# Designing a minibinder against Solanum Orf147a, one mutation at a time

The binder covered a mostly helical surface of the Orf147a protein from Solanum, where aromatic and aliphatic side chains lay among lysines, arginines and a few neutral polar residues. It was an 81-residue minibinder that met this surface mainly with its second, fourth and fifth helices.

Target sequence: MRGDREKVEWRKLIWSNYGAPKWLFILYLALNRRLSTKDRMAKWGVTSNLTCPLCQVEDEDIDHLFFACMFTAGIWKKLLAWQGIQRTGGKWHEEVQWVTTHMKSNTSKANVYRMVMAGTIYHVWIERNNRIFQFKQRNEEFMIRHIIRDVHGRGTHYGKIGNRLQELNVYP

Starting binder: NELEEVLEELLEFIKDPDDKEFFKMFAKYFIKKGMPPSLIKKLEKLISKIEEAEDDEEIEKVEAEFLMDPDFYKELIEFLS

Predicted structure:
Amino acid sequence: MRGDREKVEWRKLIWSNYGAPKWLFILYLALNRRLSTKDRMAKWGVTSNLTCPLCQVEDEDIDHLFFACMFTAGIWKKLLAWQGIQRTGGKWHEEVQWVTTHMKSNTSKANVYRMVMAGTIYHVWIERNNRIFQFKQRNEEFMIRHIIRDVHGRGTHYGKIGNRLQELNVYP
Amino acid sequence: NELEEVLEELLEFIKDPDDKEFFKMFAKYFIKKGMPPSLIKKLEKLISKIEEAEDDEEIEKVEAEFLMDPDFYKELIEFLS
């Protein structure tokens, strides 16, 4: 997805985002489909094991990780509900299209959405790597609470989104 | 310093304006945080392989191999943490 028109449509997701630099780094790799998902690693002969380490049921590619996987879909659905958004996540292209269509403005709601999305993608990718390379794992509930804590912790530095984050202190 | 020189060399190979702007943002972050020598050496190796490449297809292959290195991801995650 490196055509000029597509980058123009999701440019704001990177350049107007209060997420941590490390969140935006992983998000940028995901947007350009440069994450080392197992389908890509297998294409280059790096692995023969395609099984997603998060759900241990289906083969891993970027559409699976974000957010067709039952583990990541559960996380994303609850983080959407936390923001008052009633939708089920789709495949990666659908999620990028949705955010660039519905959350492109400079409102506090849109900024928090883009920030939470970046944080979610980062923490999902870190958890996936921790299971593969460090043999450590955390469950869905831990992941959700960790992402919310990180968003709040970082968001306190930005007055523009502070009021919206205070409205979001209720997690089911 | 050594990290700044490595990052400036990588920047010269980036032609897409959005990729260049993105890289500049992360270069500032990496310089401020202080990248470990082992990661700097991996970046130097990447530059050397890009310089040896004869065409854009070879450059793309070199970049893909670099980005898919499990040791690179492990070190990068530890650095970013």
């Amino acid at each position: 997805m490196r055509g000029d028109r597509e980058k123009v449509e999701w440019r704001k997701l990177i350049w107007s985002n209060y997420g941590a630099p490390k969140w935006l780094f992983i998000l940028y790799l995901a947007l350009n489909r440069r994450l080392s998902t197992k389908d890509r690693m297998a294409k280059w002969g790096v692995t023969s094991n395609l099984t997603c380490p998060l759900c241990q049921v289906e083969d891993e590619d970027i559409d699976h990780l974000f957010f067709a996987c039952m583990f990541t879909a559960g996380i994303w659905k609850k983080l959407l509900a936390w923001q008052g958004i009633q939708r089920t996540g789709g495949k990666w292209h659908e999620e990028v299209q949705w955010v660039t269509t519905h959350m492109k403005s400079n409102t506090s709601k849109a900024n928090v959405y883009r920030m939470v999305m970046a944080g979610t993608i980062y923490h999902v990718w870190i958890e996936r790597n921790n299971r593969i390379f460090q043999f450590k794992q955390r469950n869905e509930e831990f992941m959700i609470r960790h992402i919310i804590r990180d968003v709040h912790g970082r968001g306190t530095h930005y007055g523009k989104i502070g009021n919206r984050l205070q409205e979001l202190n209720v997690y089911p | 310093n050594e990290l700044e020189e490595v990052l400036e060399e990588l920047l010269e190979f980036i032609k897409d304006p959005d990729d260049k702007e993105f890289f500049k943002m992360f270069a500032k972050y990496f310089i401020k945080k202080g990248m470990p020598p082992s990661l700097i050496k991996k970046l130097e190796k990447l530059i050397s392989k890009i310089e040896e490449a004869e065409d854009d297809e070879e450059i793309e292959k070199v970049e893909a191999e670099f980005l898919m290195d499990p040791d690179f991801y492990k070190e990068l995650i530890e650095f970013l943490s």

Every structure and outcome here came from computation, and none was measured in a lab. Each variant carried one binder mutation and was compared with the best design so far.

## 1. Asp16 to Tyr

The Asp16 to Tyr variant was dropped, with far worse binding predicted. Asp16, in a binder loop, had formed a salt bridge with the target's Lys7. With tyrosine there, the binder could not be placed reliably, so there were no new contacts to inspect. Losing a negative charge beside a basic part of the target may have been responsible, as may the added bulk.

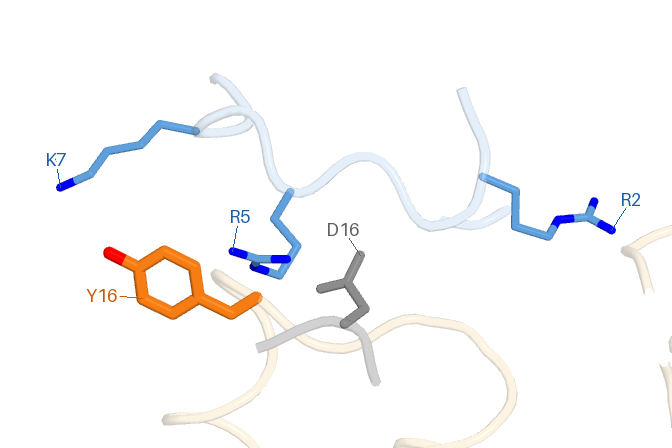
Asp16 to Tyr, with the old side chain in gray, the new one in orange, and the target's Arg2, Arg5 and Lys7 in blue. Each close-up shows one of several predicted models, with close polar atoms joined by dashes; the text goes by what most predictions agree on, which may be fewer bonds.

## 2. Ser81 to Gln

Changing Ser81 to Gln was predicted to stabilize binding greatly, and the mutation was carried forward. Serine, at the binder's C-terminus, had only grazed the target's Lys22 and Tyr122. Glutamine lay against the target's Ile126 and made a backbone hydrogen bond to Lys22, so its longer reach probably helped seat the end of the chain.

Contacts also shifted elsewhere. The binder's Phe22 gained the target's Trp10 and Arg11 while losing Phe25, and the binder's Glu21 lost its salt bridge to Arg11.

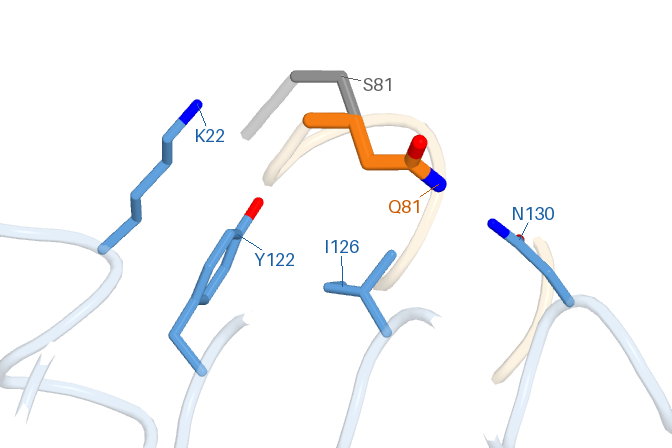
Ser81 to Gln, shown with the target's Lys22, Tyr122, Ile126 and Asn130.

## 3. Phe22 to Arg

Predicted affinity after Phe22 to Arg stood far below that of the best design so far, and phenylalanine stayed. From the binder's second helix, the ring had nestled among the target's Trp10, Arg11, Ile14, Trp15 and Tyr28. The arginine variant gave no dependable binding arrangement. A positive charge was presumably a poor fit for a largely nonpolar pocket that already had an arginine on its rim.

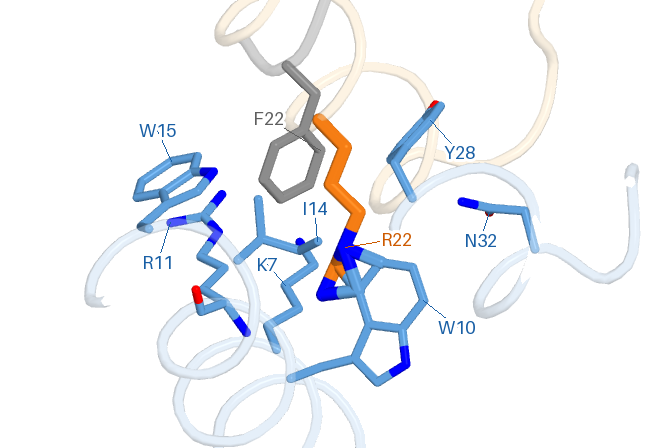
Phe22 to Arg, with target residues including Trp10, Arg11, Ile14, Trp15 and Tyr28.

## 4. Phe26 to Asn

The Phe26 to Asn variant was expected to bind far worse and was discarded. Phe26, one turn further along the second helix, had rested on the target's Leu24, Phe25 and Tyr28. Asparagine lost that footing and only brushed the target's Pro21. A short, polar side chain likely left this greasy patch poorly covered, and a new salt bridge from the binder's Glu63 to the target's Arg34 did not make up for it.

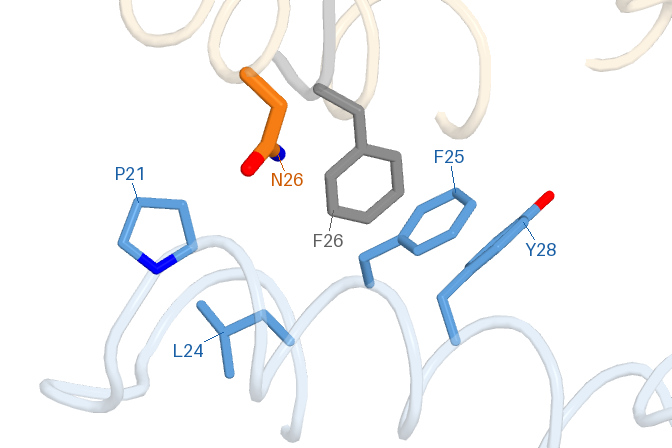
Phe26 to Asn, beside the target's Pro21, Leu24, Phe25 and Tyr28.

## 5. Phe26 to Leu

Replacing Phe26 with Leu was computed to destabilize binding, so it was not kept. Leucine held on to the target's Phe25 and met Pro21, but it did not reach Leu24 or Tyr28. The milder penalty compared with asparagine suggested that nonpolar character mattered here, with size or shape mattering as well.

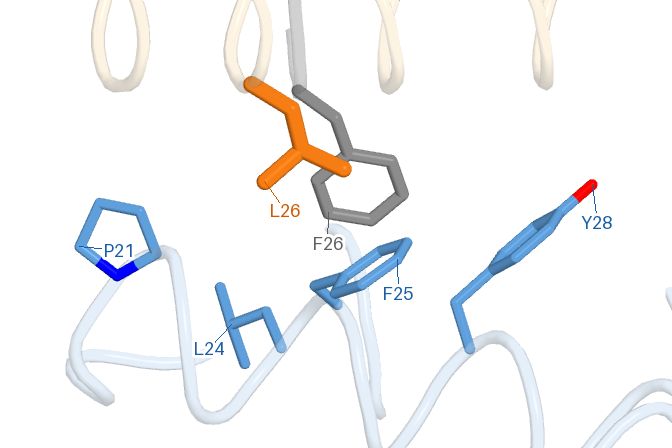
Phe26 to Leu, beside the target's Pro21, Leu24, Phe25 and Tyr28.

## 6. Glu21 to Thr

With Glu21 changed to Thr, modelled affinity fell below that of the best design so far, and glutamate remained. Both side chains touched the target's Trp15 from the second helix, so the direct contact did not explain the loss. Nearby, the binder's Phe22 slipped off the target's Trp10 and Arg11. Glutamate's charge may have suited this basic neighborhood, and threonine is also less comfortable in a helix.

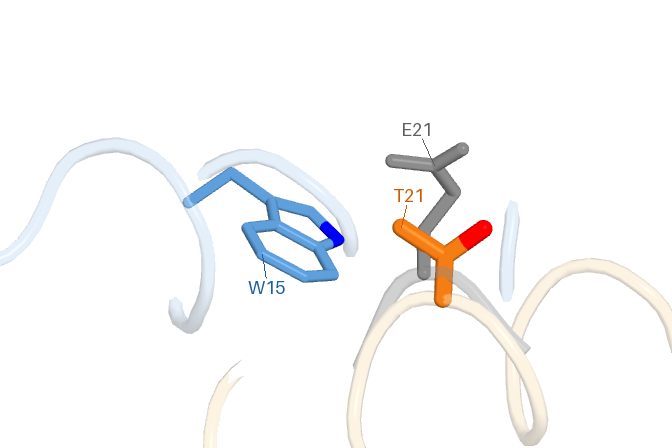
Glu21 to Thr, next to the target's Trp15.

## 7. Tyr29 to Met

The Tyr29 to Met variant brought no real gain or loss in predicted binding and was not adopted. Tyrosine, on the second helix, had touched the target's Pro21 and Lys22, whereas methionine kept only Pro21. The binder shifted and traded contacts, with its Asp19 and Glu21 gaining salt bridges and its Asp18 losing one.

The binder's Phe22 again let go of the target's Trp10 and Arg11, which suggested that this loss alone need not be costly.

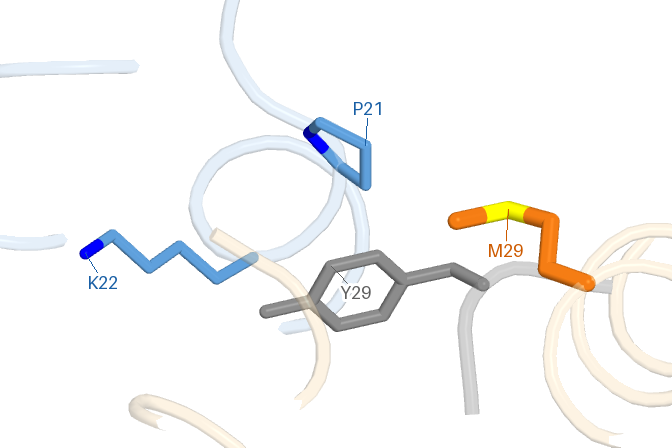
Tyr29 to Met, with the target's Pro21 and Lys22.

## 8. Glu21 to Leu

Swapping Glu21 for Leu was predicted to be strongly destabilizing for binding, and it was rejected. Leucine still touched the target's Trp15, while the binder's Phe26 lost the target's Tyr28 and gained Pro21. These contacts hardly accounted for so large a drop. Leucine suits helices well, so the simplest explanation covering both it and threonine was the missing negative charge, even though Glu21 had no salt bridge at this stage.

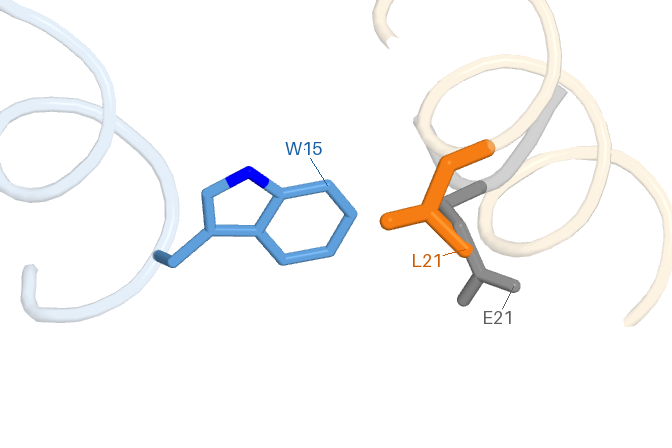
Glu21 to Leu, next to the target's Trp15.

## 9. Ala64 to Asp

Computed affinity after Ala64 to Asp rose far above that of the best design so far, and the mutation joined Gln81 in the design. Alanine, on the fourth helix, had simply touched the target's Trp44. Aspartate kept that contact and formed salt bridges with the target's Arg34 and Arg40, probably supplying a countercharge those arginines had lacked.

The surrounding helix engaged too: the binder's Glu60 made a backbone hydrogen bond to Arg34, Glu63 formed a salt bridge with it, and Glu65 met Trp44. The binder's Gln81 gave up its backbone hydrogen bond to the target's Lys22.

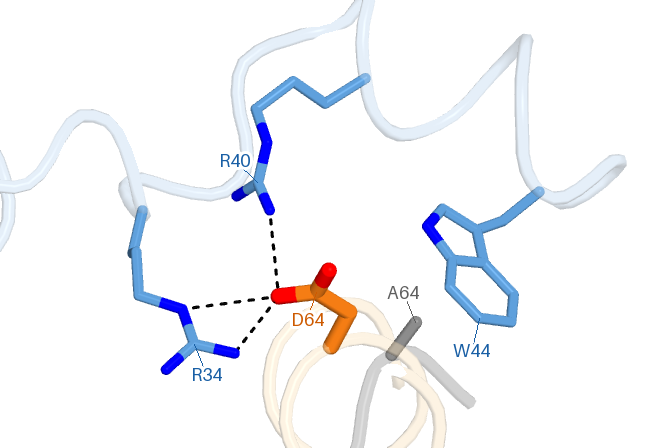
Ala64 to Asp, with the target's Arg34, Arg40 and Trp44.

## 10. Tyr73 to Gln

The Tyr73 to Gln variant was a keeper, predicted to bind better. Tyrosine, on the fifth helix, had lain against the target's Ser36, Met41 and Phe133. Glutamine preserved these contacts and added a hydrogen bond to Ser36, so a slimmer polar side chain may have fitted this mixed site better. Elsewhere, the binder's Glu78 gained a hydrogen bond to the target's Gln134, while the binder's Leu67 lost its backbone hydrogen bond to Ser36.

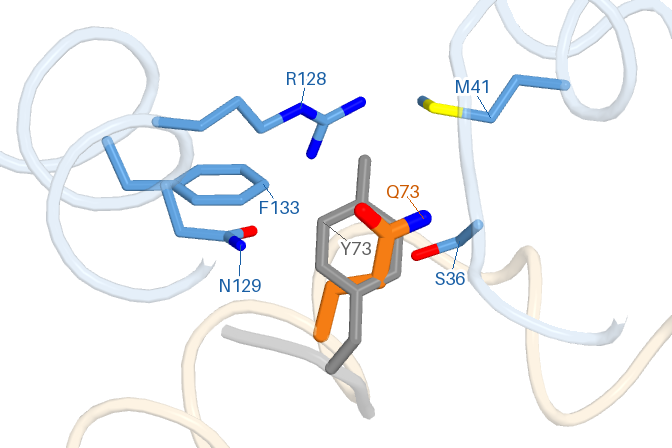
Tyr73 to Gln, with the target's Ser36, Met41, Arg128, Asn129 and Phe133.

## 11. Phe22 to Leu

Changing Phe22 to Leu was about neutral for modelled binding, so phenylalanine was retained. Leucine kept the target's Ile14, Trp15 and Tyr28 but lost Arg11, which formed a salt bridge with the binder's Asp19. Taken with the arginine variant, this suggested that the pocket needed a sizeable nonpolar side chain, though not necessarily a ring.

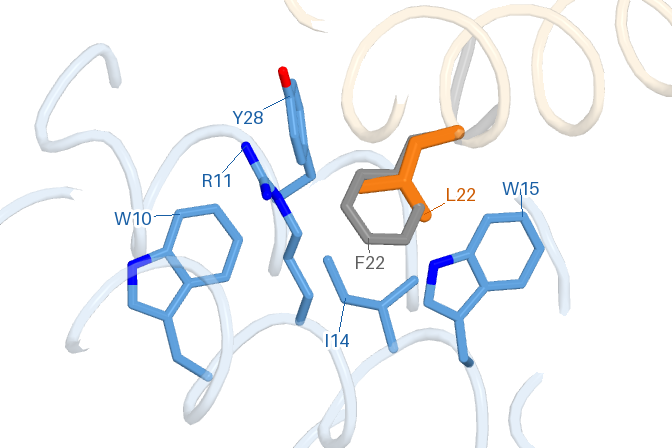
Phe22 to Leu, among the target's Trp10, Arg11, Ile14, Trp15 and Tyr28.

## 12. Phe26 to Met

Expected affinity after Phe26 to Met was roughly level with that of the best design so far, and the mutation was set aside. Methionine touched the target's Pro21 and Phe25, giving up Leu24 and Tyr28. Leucine had done the same and fared worse, so those contacts could not explain the difference. Methionine's flexibility may have helped, but it was also tested in a design that already had Asp64 and Gln73.

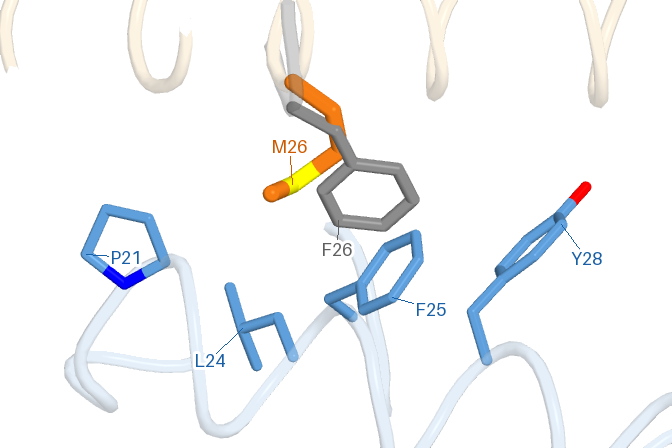
Phe26 to Met, beside the target's Pro21, Leu24, Phe25 and Tyr28.

## 13. Lys61 to Trp

The Lys61 to Trp variant was predicted to bind about as well as before and was not carried forward. Either side chain leaned on the target's Trp44 from the fourth helix, and the large ring found no additional partner. Farther away, the binder's Glu78 lost its hydrogen bond to the target's Gln134. Extra aromatic surface apparently offered little here.

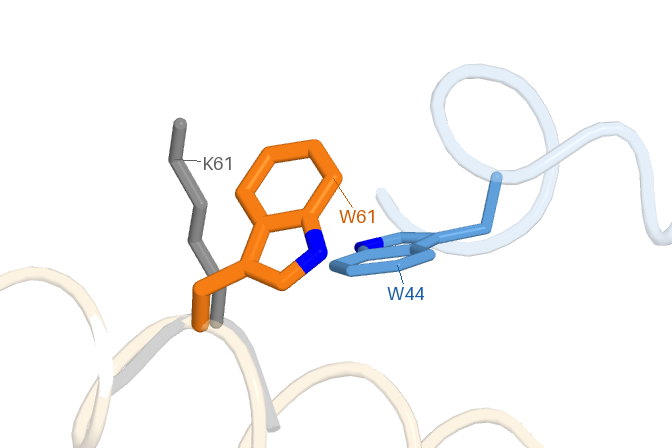
Lys61 to Trp, next to the target's Trp44.

## 14. Asp18 to Ala

Replacing Asp18 with Ala came out about neutral for predicted binding, and aspartate stayed. On the second helix, it had formed a salt bridge with the target's Arg11. Alanine still touched that arginine but could not pair with its charge. The bridge therefore seemed dispensable, perhaps because other acidic binder residues remained close by.

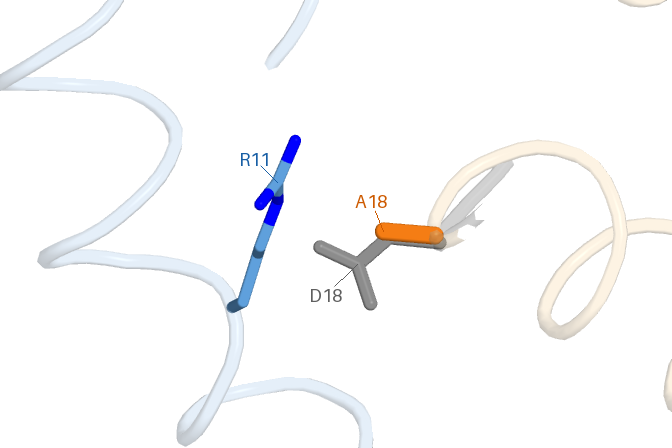
Asp18 to Ala, next to the target's Arg11.

## 15. Leu76 to Ile

After Leu76 to Ile, computed affinity stood about level with that of the best design so far, so leucine was kept. Leu76, on the fifth helix, had rested against the target's Phe25. Isoleucine scarcely reached that ring, but the binder's Leu80 came into contact with it and may have compensated.

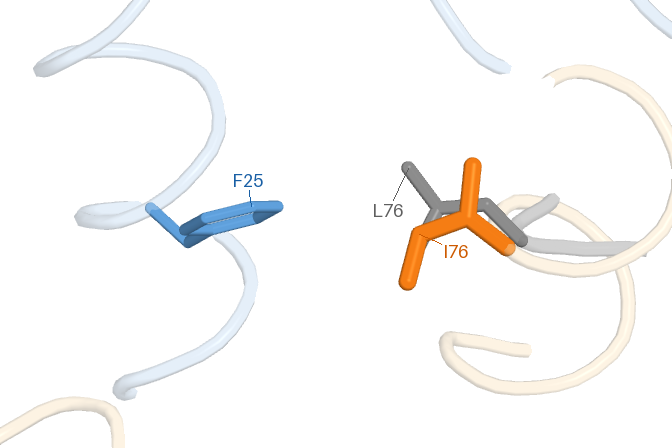
Leu76 to Ile, next to the target's Phe25.

## The resulting design

The best design overall was variant 10, which combined Ser81 to Gln, Ala64 to Asp and Tyr73 to Gln. It was predicted to bind far better than the starting binder, with a confidently modelled interface.

Final binder: NELEEVLEELLEFIKDPDDKEFFKMFAKYFIKKGMPPSLIKKLEKLISKIEEAEDDEEIEKVEDEFLMDPDFQKELIEFLQ

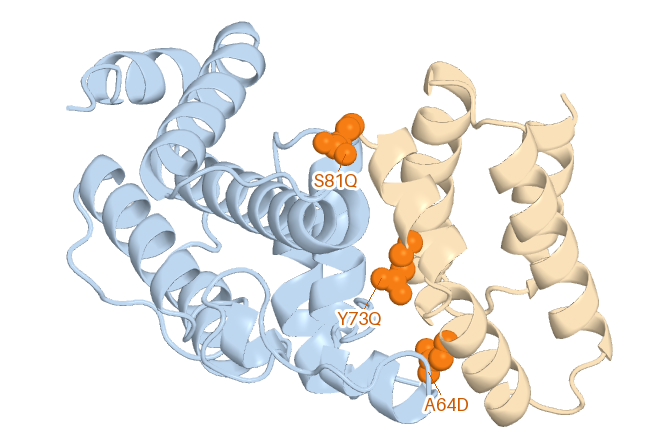
The whole final complex, with the target in pale blue, the binder in pale orange, and the side chains that differ from the start as orange spheres.

## What this target wants from a binder

The predictions favored substantial nonpolar side chains at binder positions 22 and 26, covering the target's Ile14, Trp15, Leu24, Phe25 and Tyr28. Phenylalanine served at both, and in the improved design leucine was tolerated at 22 and methionine at 26.

Around that patch, they favored acidic binder residues: Asp64 between the target's Arg34 and Arg40, Asp16 facing Lys7, and Glu21 beside Trp15. Glutamine was preferred at binder position 73, hydrogen bonding to the target's Ser36, and at 81, where it ended up touching Ile126 and hydrogen bonding to Asn130.

The changes tried at binder positions 18, 29, 61 and 76 made little predicted difference. The ones to avoid, on these predictions, were arginine at 22, asparagine or (less severely) leucine at 26, tyrosine at 16, and uncharged replacements such as threonine or leucine at 21.